Designing a minibinder against RsbRD

A methionine on a strand of the RsbT co-antagonist protein RsbRD lies between the two binder helices that face this target. All structures and binding effects here are computed rather than measured, and could be mistaken.

Target sequence: MIALDQHLTEHKKDITQQWLEVCTSNGSWLYSAKDQQKLEQKLKDQHELLVTIVAKSLRKEDVEDELNRWSLQCARDRAVHEVTVTQSVGQFNTFRHIMFEWIHKFSEASSQDISIQEFYEWSRILNQNIDEIIEVFTEEYHQVTMIQLNAQKEMINELSAPIMPITDGIGILPLVGEIDTHRARTILESVLEQCSALKLSYLFLDISGVPIVDTMVAYQIFKVIDSTKLLGIETIISGIRPEIAQTVVKLGLDFSNVKTEQSLAKALANKGFKIKEC

Starting binder: SREITPEEFLSAFRQVKSFYERKLSEAFKKIKENGPSSSFLEAAEQILEIFKKQLEHFESIFKELFPDEDIDFDEFYEEFEEFFYENLEKLQ

Co-folded model of the target and the binder:
């Protein structure tokens, strides 16, 4: 009589193929379609390895590190290929079911020396392995997904407020589009970094392209002026629309020290910068 | 008094365009290193849209300041869009 772990290891390709067929027929397939043959072979190799790890666990070897590494790598692969947590858990449960069927058939085919205690212990170990996979996978999947979302967010936010360096310490910052509280804070941080790096003397902040300014956004924009002033930079705001002016008055912000102009052209002219026309 | 010329404004915008090009290249590098993912492809597409909005605003400002200048602003967008699709094709 061959041992259970050896039986499972010898049939790892059959177990993996059965798993693949069930996942395909249930619509819980890991990757989109037939253009993914290279990924399919990688998937088969991963699951054959999992059969081997579980077989070792069923003979009571310590597989904690192997199972953890497998679960982490699986999570990263699934997150990169946008296989959902729900699809992945379904596939692990399919593996659990198929492995249990193979254990059951082995116990039926053997010489009647398989005790109720042995079958219980195999079932307990299998369930413990699958539960650990799901726990480790889910945590790592979340971490990878959050890192990707944060990287996307940072990339977009860096592009929100590029200062246009004209010459001789003059920067123009044309703000465009909707500004929420998070973007407003990011703009302030970016502006201060750029002003220092560009060694500006003047910052012309044009907000004519900003459609709506709520209370928090208005406050953050005016914080730019206060902060650049600490860097020795004179900041002039242009393009204040009536709606924005009403908001600033409503907030009670002190305008006596804030230089404003109706347009960017007028702001430049009032600082002695003339526009050359032919 | 200091005069600001159309060439100085265009030069400043070209520096901004180069900054967007570098950020787009960083996005495509991450796509290539990590395999295609909707989050990085979405970021790359959003960079294209943000650049378009910045160009539209720059064009408005430029026309206010230099009403007699006849500049093809669509050329800036077309150059950036071509850069975008060239990098996208390299992932194939």

That methionine is M164. The binder has 92 residues, so higher numbers always belong to the target; lower numbers are the binder's unless marked otherwise. Each round makes substitutions in the template, the best design so far.

1. Q: How do R2Y, I50K and F66L together affect binding: increased, decreased or unchanged? A: Unchanged, by prediction. In the opening loop, tyrosine loses arginine's salt bridge with D168 and hydrogen bond to T167, but keeps the backbone hydrogen bonds to G272 and K274. K50 in helix 2 still packs on I156, and loop residue L66 on I275. These preserved contacts may explain the tolerance. The template stays.

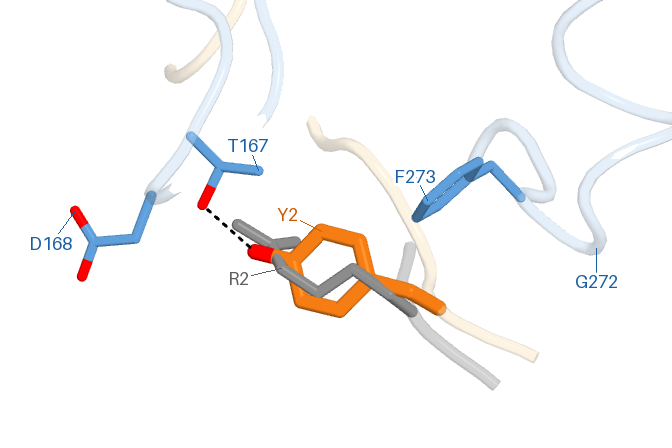
R2Y near target T167, D168, G272 and F273, with the old side chain gray, the new one orange and target residues blue. In every panel, a dashed line is a polar contact in that particular model; the text goes by what most predictions agree on, which may be fewer bonds.

2. Q: Which binds more strongly, the template or the variant with Y20F, Q54H and E64D? A: The variant is predicted to be stronger. In helix 1, F20 keeps its packing but lacks the hydroxyl that bonded to the L159 backbone. In helix 2, H54 now supplies such a bond and rests on P162, where glutamine only grazed the surface. The shorter D64 loses a hydrogen bond to S263. Histidine is a plausible contributor, though no substitution is tested alone. All three carry forward.

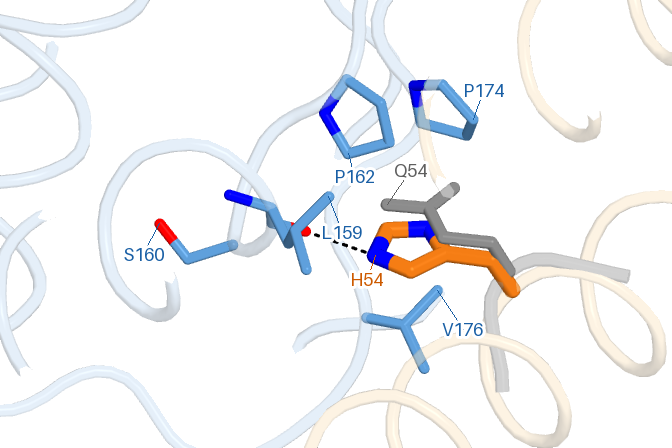
Q54H beside target L159, S160, P162, P174 and V176.

3. Q: With R2P, R22E and E56D, does the binder become less sticky? A: No, it is modelled as equally sticky. Proline, lacking a backbone NH, loses the bond to G272 but retains the K274 bond and F273 packing. Helix positions 22 and 56 have no lasting target contact before or after, which probably makes them forgiving. The template stays.

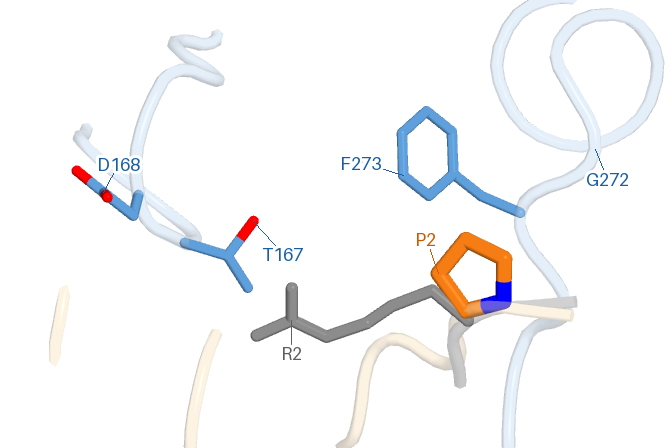
R2P near target T167, D168, G272 and F273.

4. Q: True or false: I4T with H54R would boost affinity. A: False; predicted affinity goes down. In the opening loop, the smaller, polar threonine keeps its backbone bonds to K274 and K276 but stops packing on I166 and F273. R54 bonds to the backbone of S160 instead of L159 and brings positive charge near R183. Lost hydrophobic contact, repulsion or both could be responsible. Neither substitution is kept.

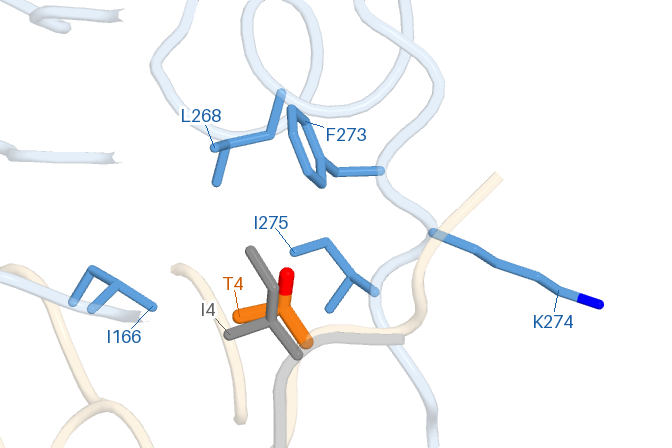
I4T among target I166, L268, F273, K274 and I275.

5. Q: Is E8M a gain-of-affinity substitution? A: Yes, computed affinity improves. Glutamate at this helix 1 position only brushes I166 and T167, whereas methionine packs on both. A flexible, nonpolar chain probably covers I166 better than a carboxylate can. Nearby, F9 gains contact with M164, and E3 a salt bridge with K276. The gain traces to this lone substitution, which joins the template.

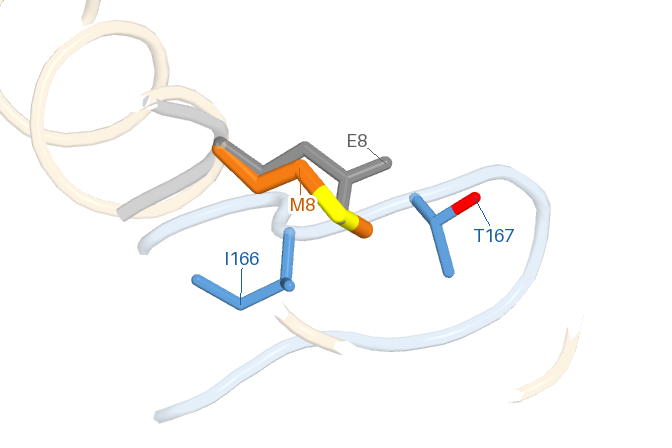
E8M beside target I166 and T167.

6. Q: Is binding increased, decreased or unchanged by M8F with F66K? A: Decreased, in the model. The rigid F8 ring only skims I166, giving up methionine's packing. In the loop after helix 2, K66 loses phenylalanine's hold on I275 and K276. I4 also loses its backbone bonds to K274 and K276. Either substitution could be loosening the interface, and the template stays.

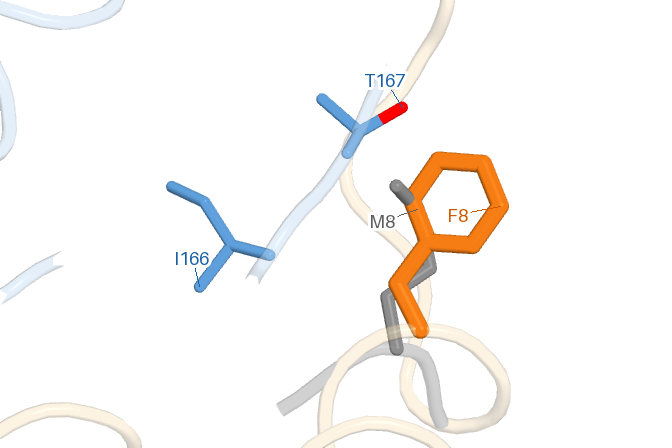
M8F beside target I166 and T167.

7. Q: Which ranks higher for binding, S37N or the template? A: Neither; their predictions look equivalent. Both serine and asparagine sit in the loop before helix 2 and make only glancing contact around target E82, so this polar exchange probably has little to act on. The distant salt bridge between E3 and K276 disappears without evident cost. The template stays.

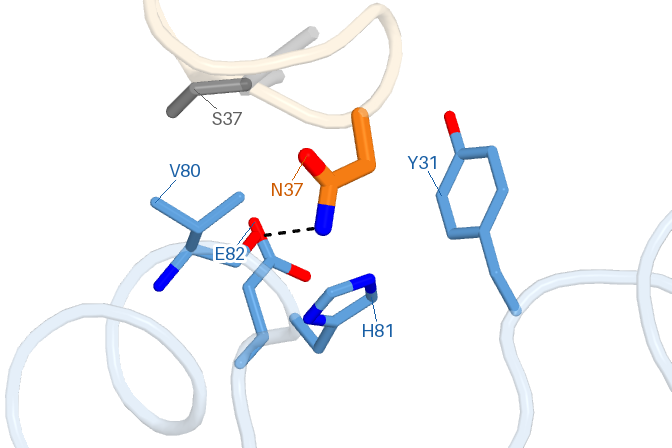
S37N near target Y31, V80, H81 and E82.

8. Q: Do M8F and F58Y make the binder less sticky? A: Yes, it is predicted to be less sticky. F8 rests on T167 but lets go of I166, and F9 loses I172. In helix 2, Y58 retains M164 and adds P174. Phenylalanine at position 8 again accompanies a decline, suggesting a poor fit, although placing a hydroxyl among nonpolar residues may also cost something. Both substitutions are dropped.

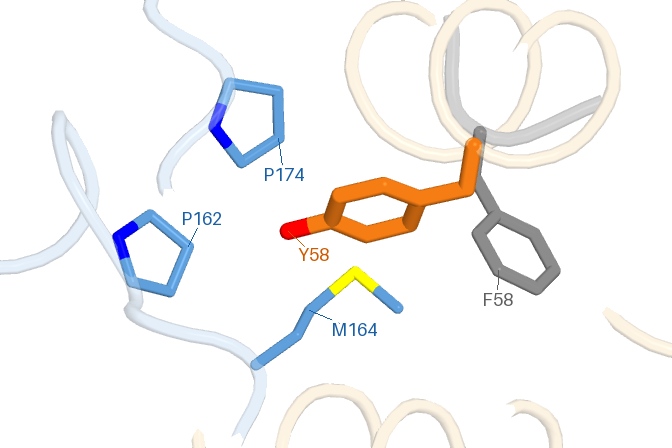
F58Y against target P162, M164 and P174.

9. Q: True or false: E3M with I4F would raise affinity. A: False; modelled affinity stays level. M3 trades the K276 salt bridge for packing on K274 and K276. F4 retains isoleucine's hydrophobic partners and backbone bonds, and also reaches I170. Together with round 4, this suggests that position 4 needs nonpolar bulk but tolerates different shapes. The template stays.

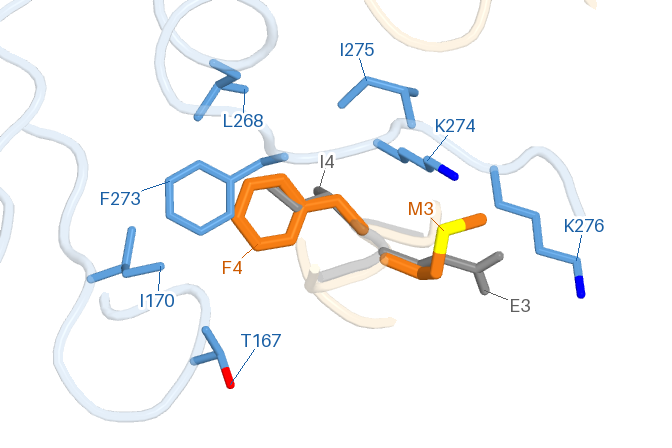
I4F and E3M near target I170, L268, F273, K274, I275 and K276.

10. Q: Does E7M bring a gain in affinity? A: No, predicted affinity is unchanged. In helix 1, glutamate only grazes C278, and methionine finds no lasting partner. The exchange that helps at neighbouring position 8 apparently has no surface to cover here. It is not kept.

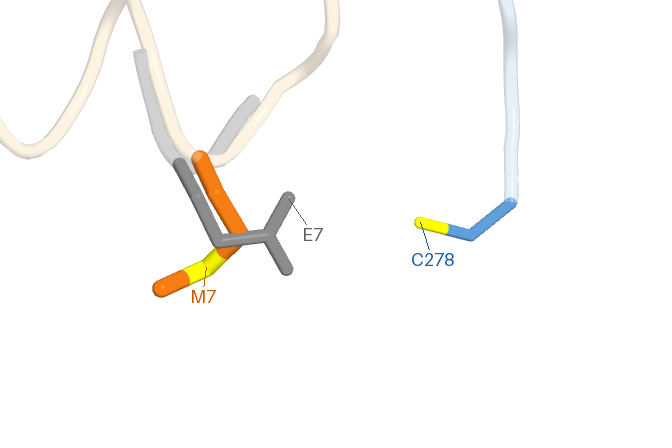
E7M near target C278.

11. Q: Do M8A and Q15E leave binding increased, decreased or unchanged? A: Decreased, as computed. Alanine is too short to reproduce methionine's packing on I166 and T167. Farther along helix 1, E15 only brushes P165, as glutamine did. The lost packing is the likelier cause, though the added charge is not tested separately. The template stays.

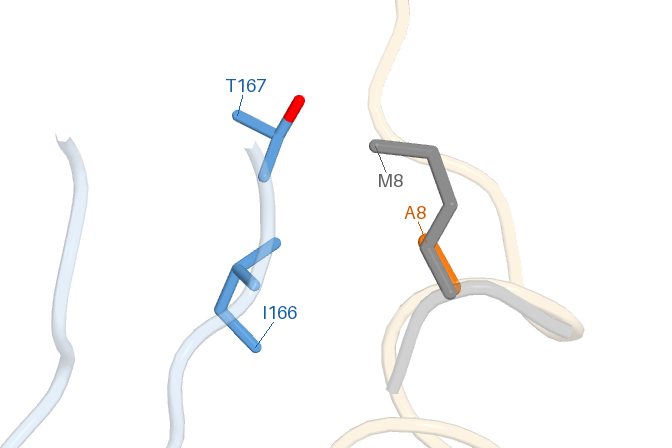
M8A beside target I166 and T167.

12. Q: Which binds more strongly, the template or G35S with E69Y? A: Neither; they look equivalent in the model. Loop position 35 makes only passing contact with target V80 either way. In the loop after helix 2, Y69 gives up a hydrogen bond to the C278 backbone and merely skims E277. Both positions seem peripheral, and neither substitution carries forward.

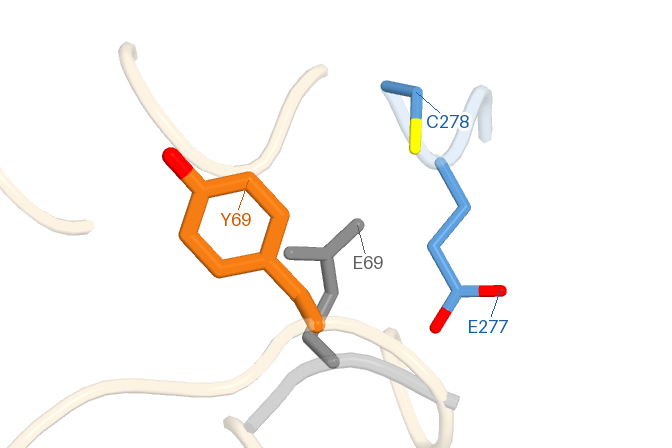
E69Y near target E277 and C278.

13. Q: With E3R and F9W, does the binder lose stickiness? A: Yes, it is expected to be less sticky. R3 cannot form glutamate's salt bridge with K276. In helix 1, W9 keeps M164, I166 and I172 and adds L264, while I4 loses I275. Since the bridge seems dispensable in rounds 7 and 9, crowding by tryptophan or positive charge near the target's lysines may matter more. The template stays.

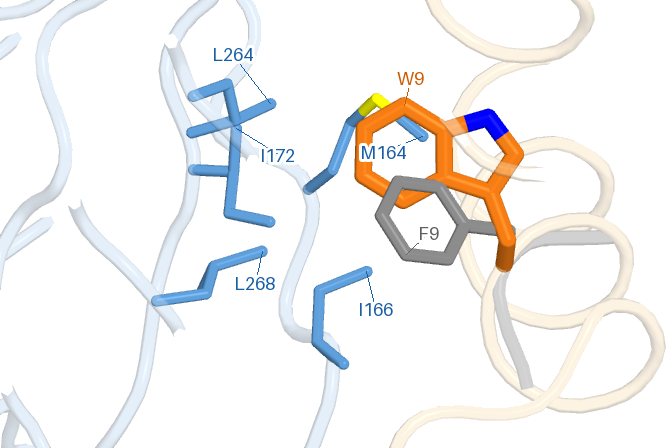
F9W among target M164, I166, I172, L264 and L268.

14. Q: True or false: E7L, L65Y and F66N together would boost affinity. A: False; computed affinity falls. L7 has no lasting contact. At the end of helix 2, Y65 extends beyond A265 to L268 and I275, but N66 loses phenylalanine's packing, and F9 loses I172. As in round 6, a polar residue at 66 accompanies a decline, though tyrosine's bulk could contribute. None is kept.

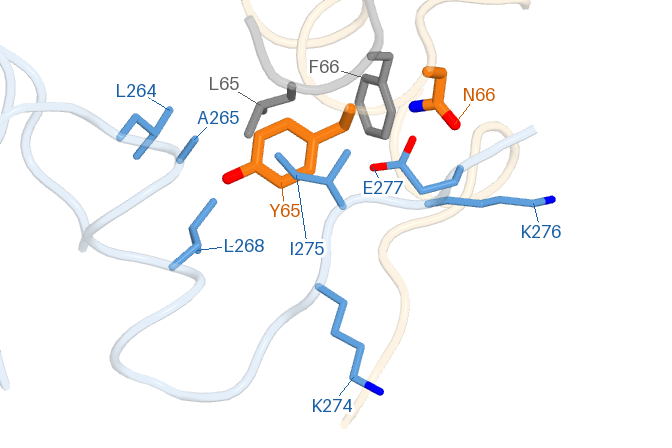
L65Y and F66N near target L264, A265, L268, I275, K276 and E277.

15. Q: Is H57Q with L65V a gain-of-affinity pair? A: Yes, predicted affinity improves greatly. In helix 2, Q57 keeps V176, releases P174 and hydrogen-bonds to S208 instead of D206. Leucine at 65 packed only on A265; valine also meets L264, L268 and I275. I61 gains packing on L264, and D64 a bond to its backbone. The compact valine may let the helix seat closer than leucine or tyrosine allows, but the two substitutions' shares are unknown. Both carry forward.

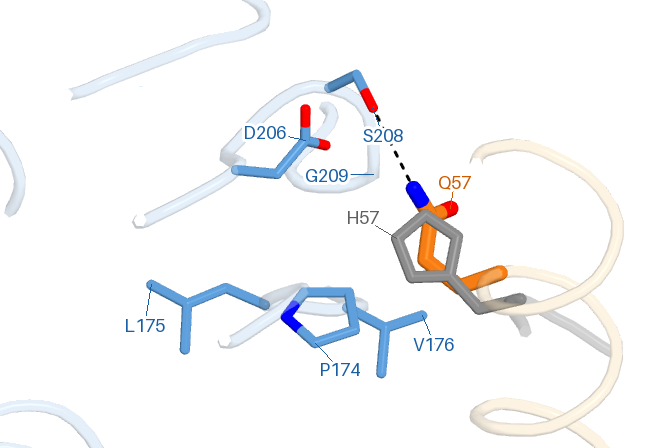
H57Q beside target P174, V176, D206 and S208.

The best design overall carries E8M, Y20F, Q54H, H57Q, E64D and L65V, and is predicted to bind far better than the starting binder, with a confidently modelled interface.

Final binder: SREITPEMFLSAFRQVKSFFERKLSEAFKKIKENGPSSSFLEAAEQILEIFKKHLEQFESIFKDVFPDEDIDFDEFYEEFEEFFYENLEKLQ

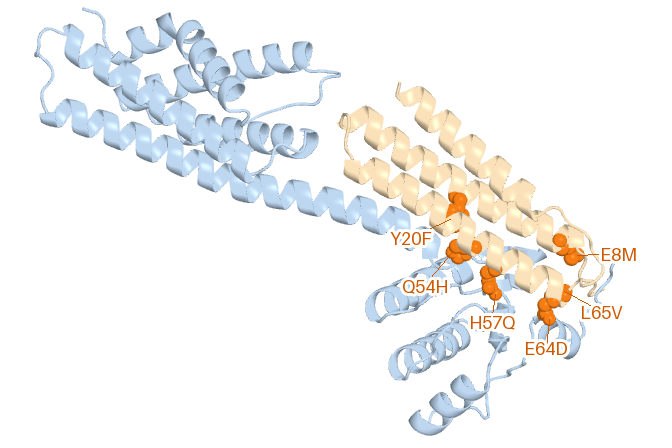
The whole final complex, with the target pale blue, the binder pale orange and side chains that differ from the start as orange spheres.

What does this target want? The predictions favor a largely nonpolar face. F9, A12, V16 and F58 surround target M164, while F19, F20 and I47 cover L159. Beside I166, flexible methionine at position 8 fares better than glutamate or the variants carrying alanine or phenylalanine. Positions 4 and 66 suit sizeable hydrophobic side chains near I275, and compact valine at 65 fits against L264, A265 and L268.

Polar contacts complete the favored design: backbone pairing from the opening loop to K274 and K276, H54 bonding to the L159 backbone, and Q57 to S208. The predictions give little reason to vary positions 7, 22, 35, 37, 56 or 69. They caution against polar residues at 4 and 66, arginine at 3 or 54, and larger aromatics at 9, 58 and 65, although each of these warnings comes from substitutions made in combination.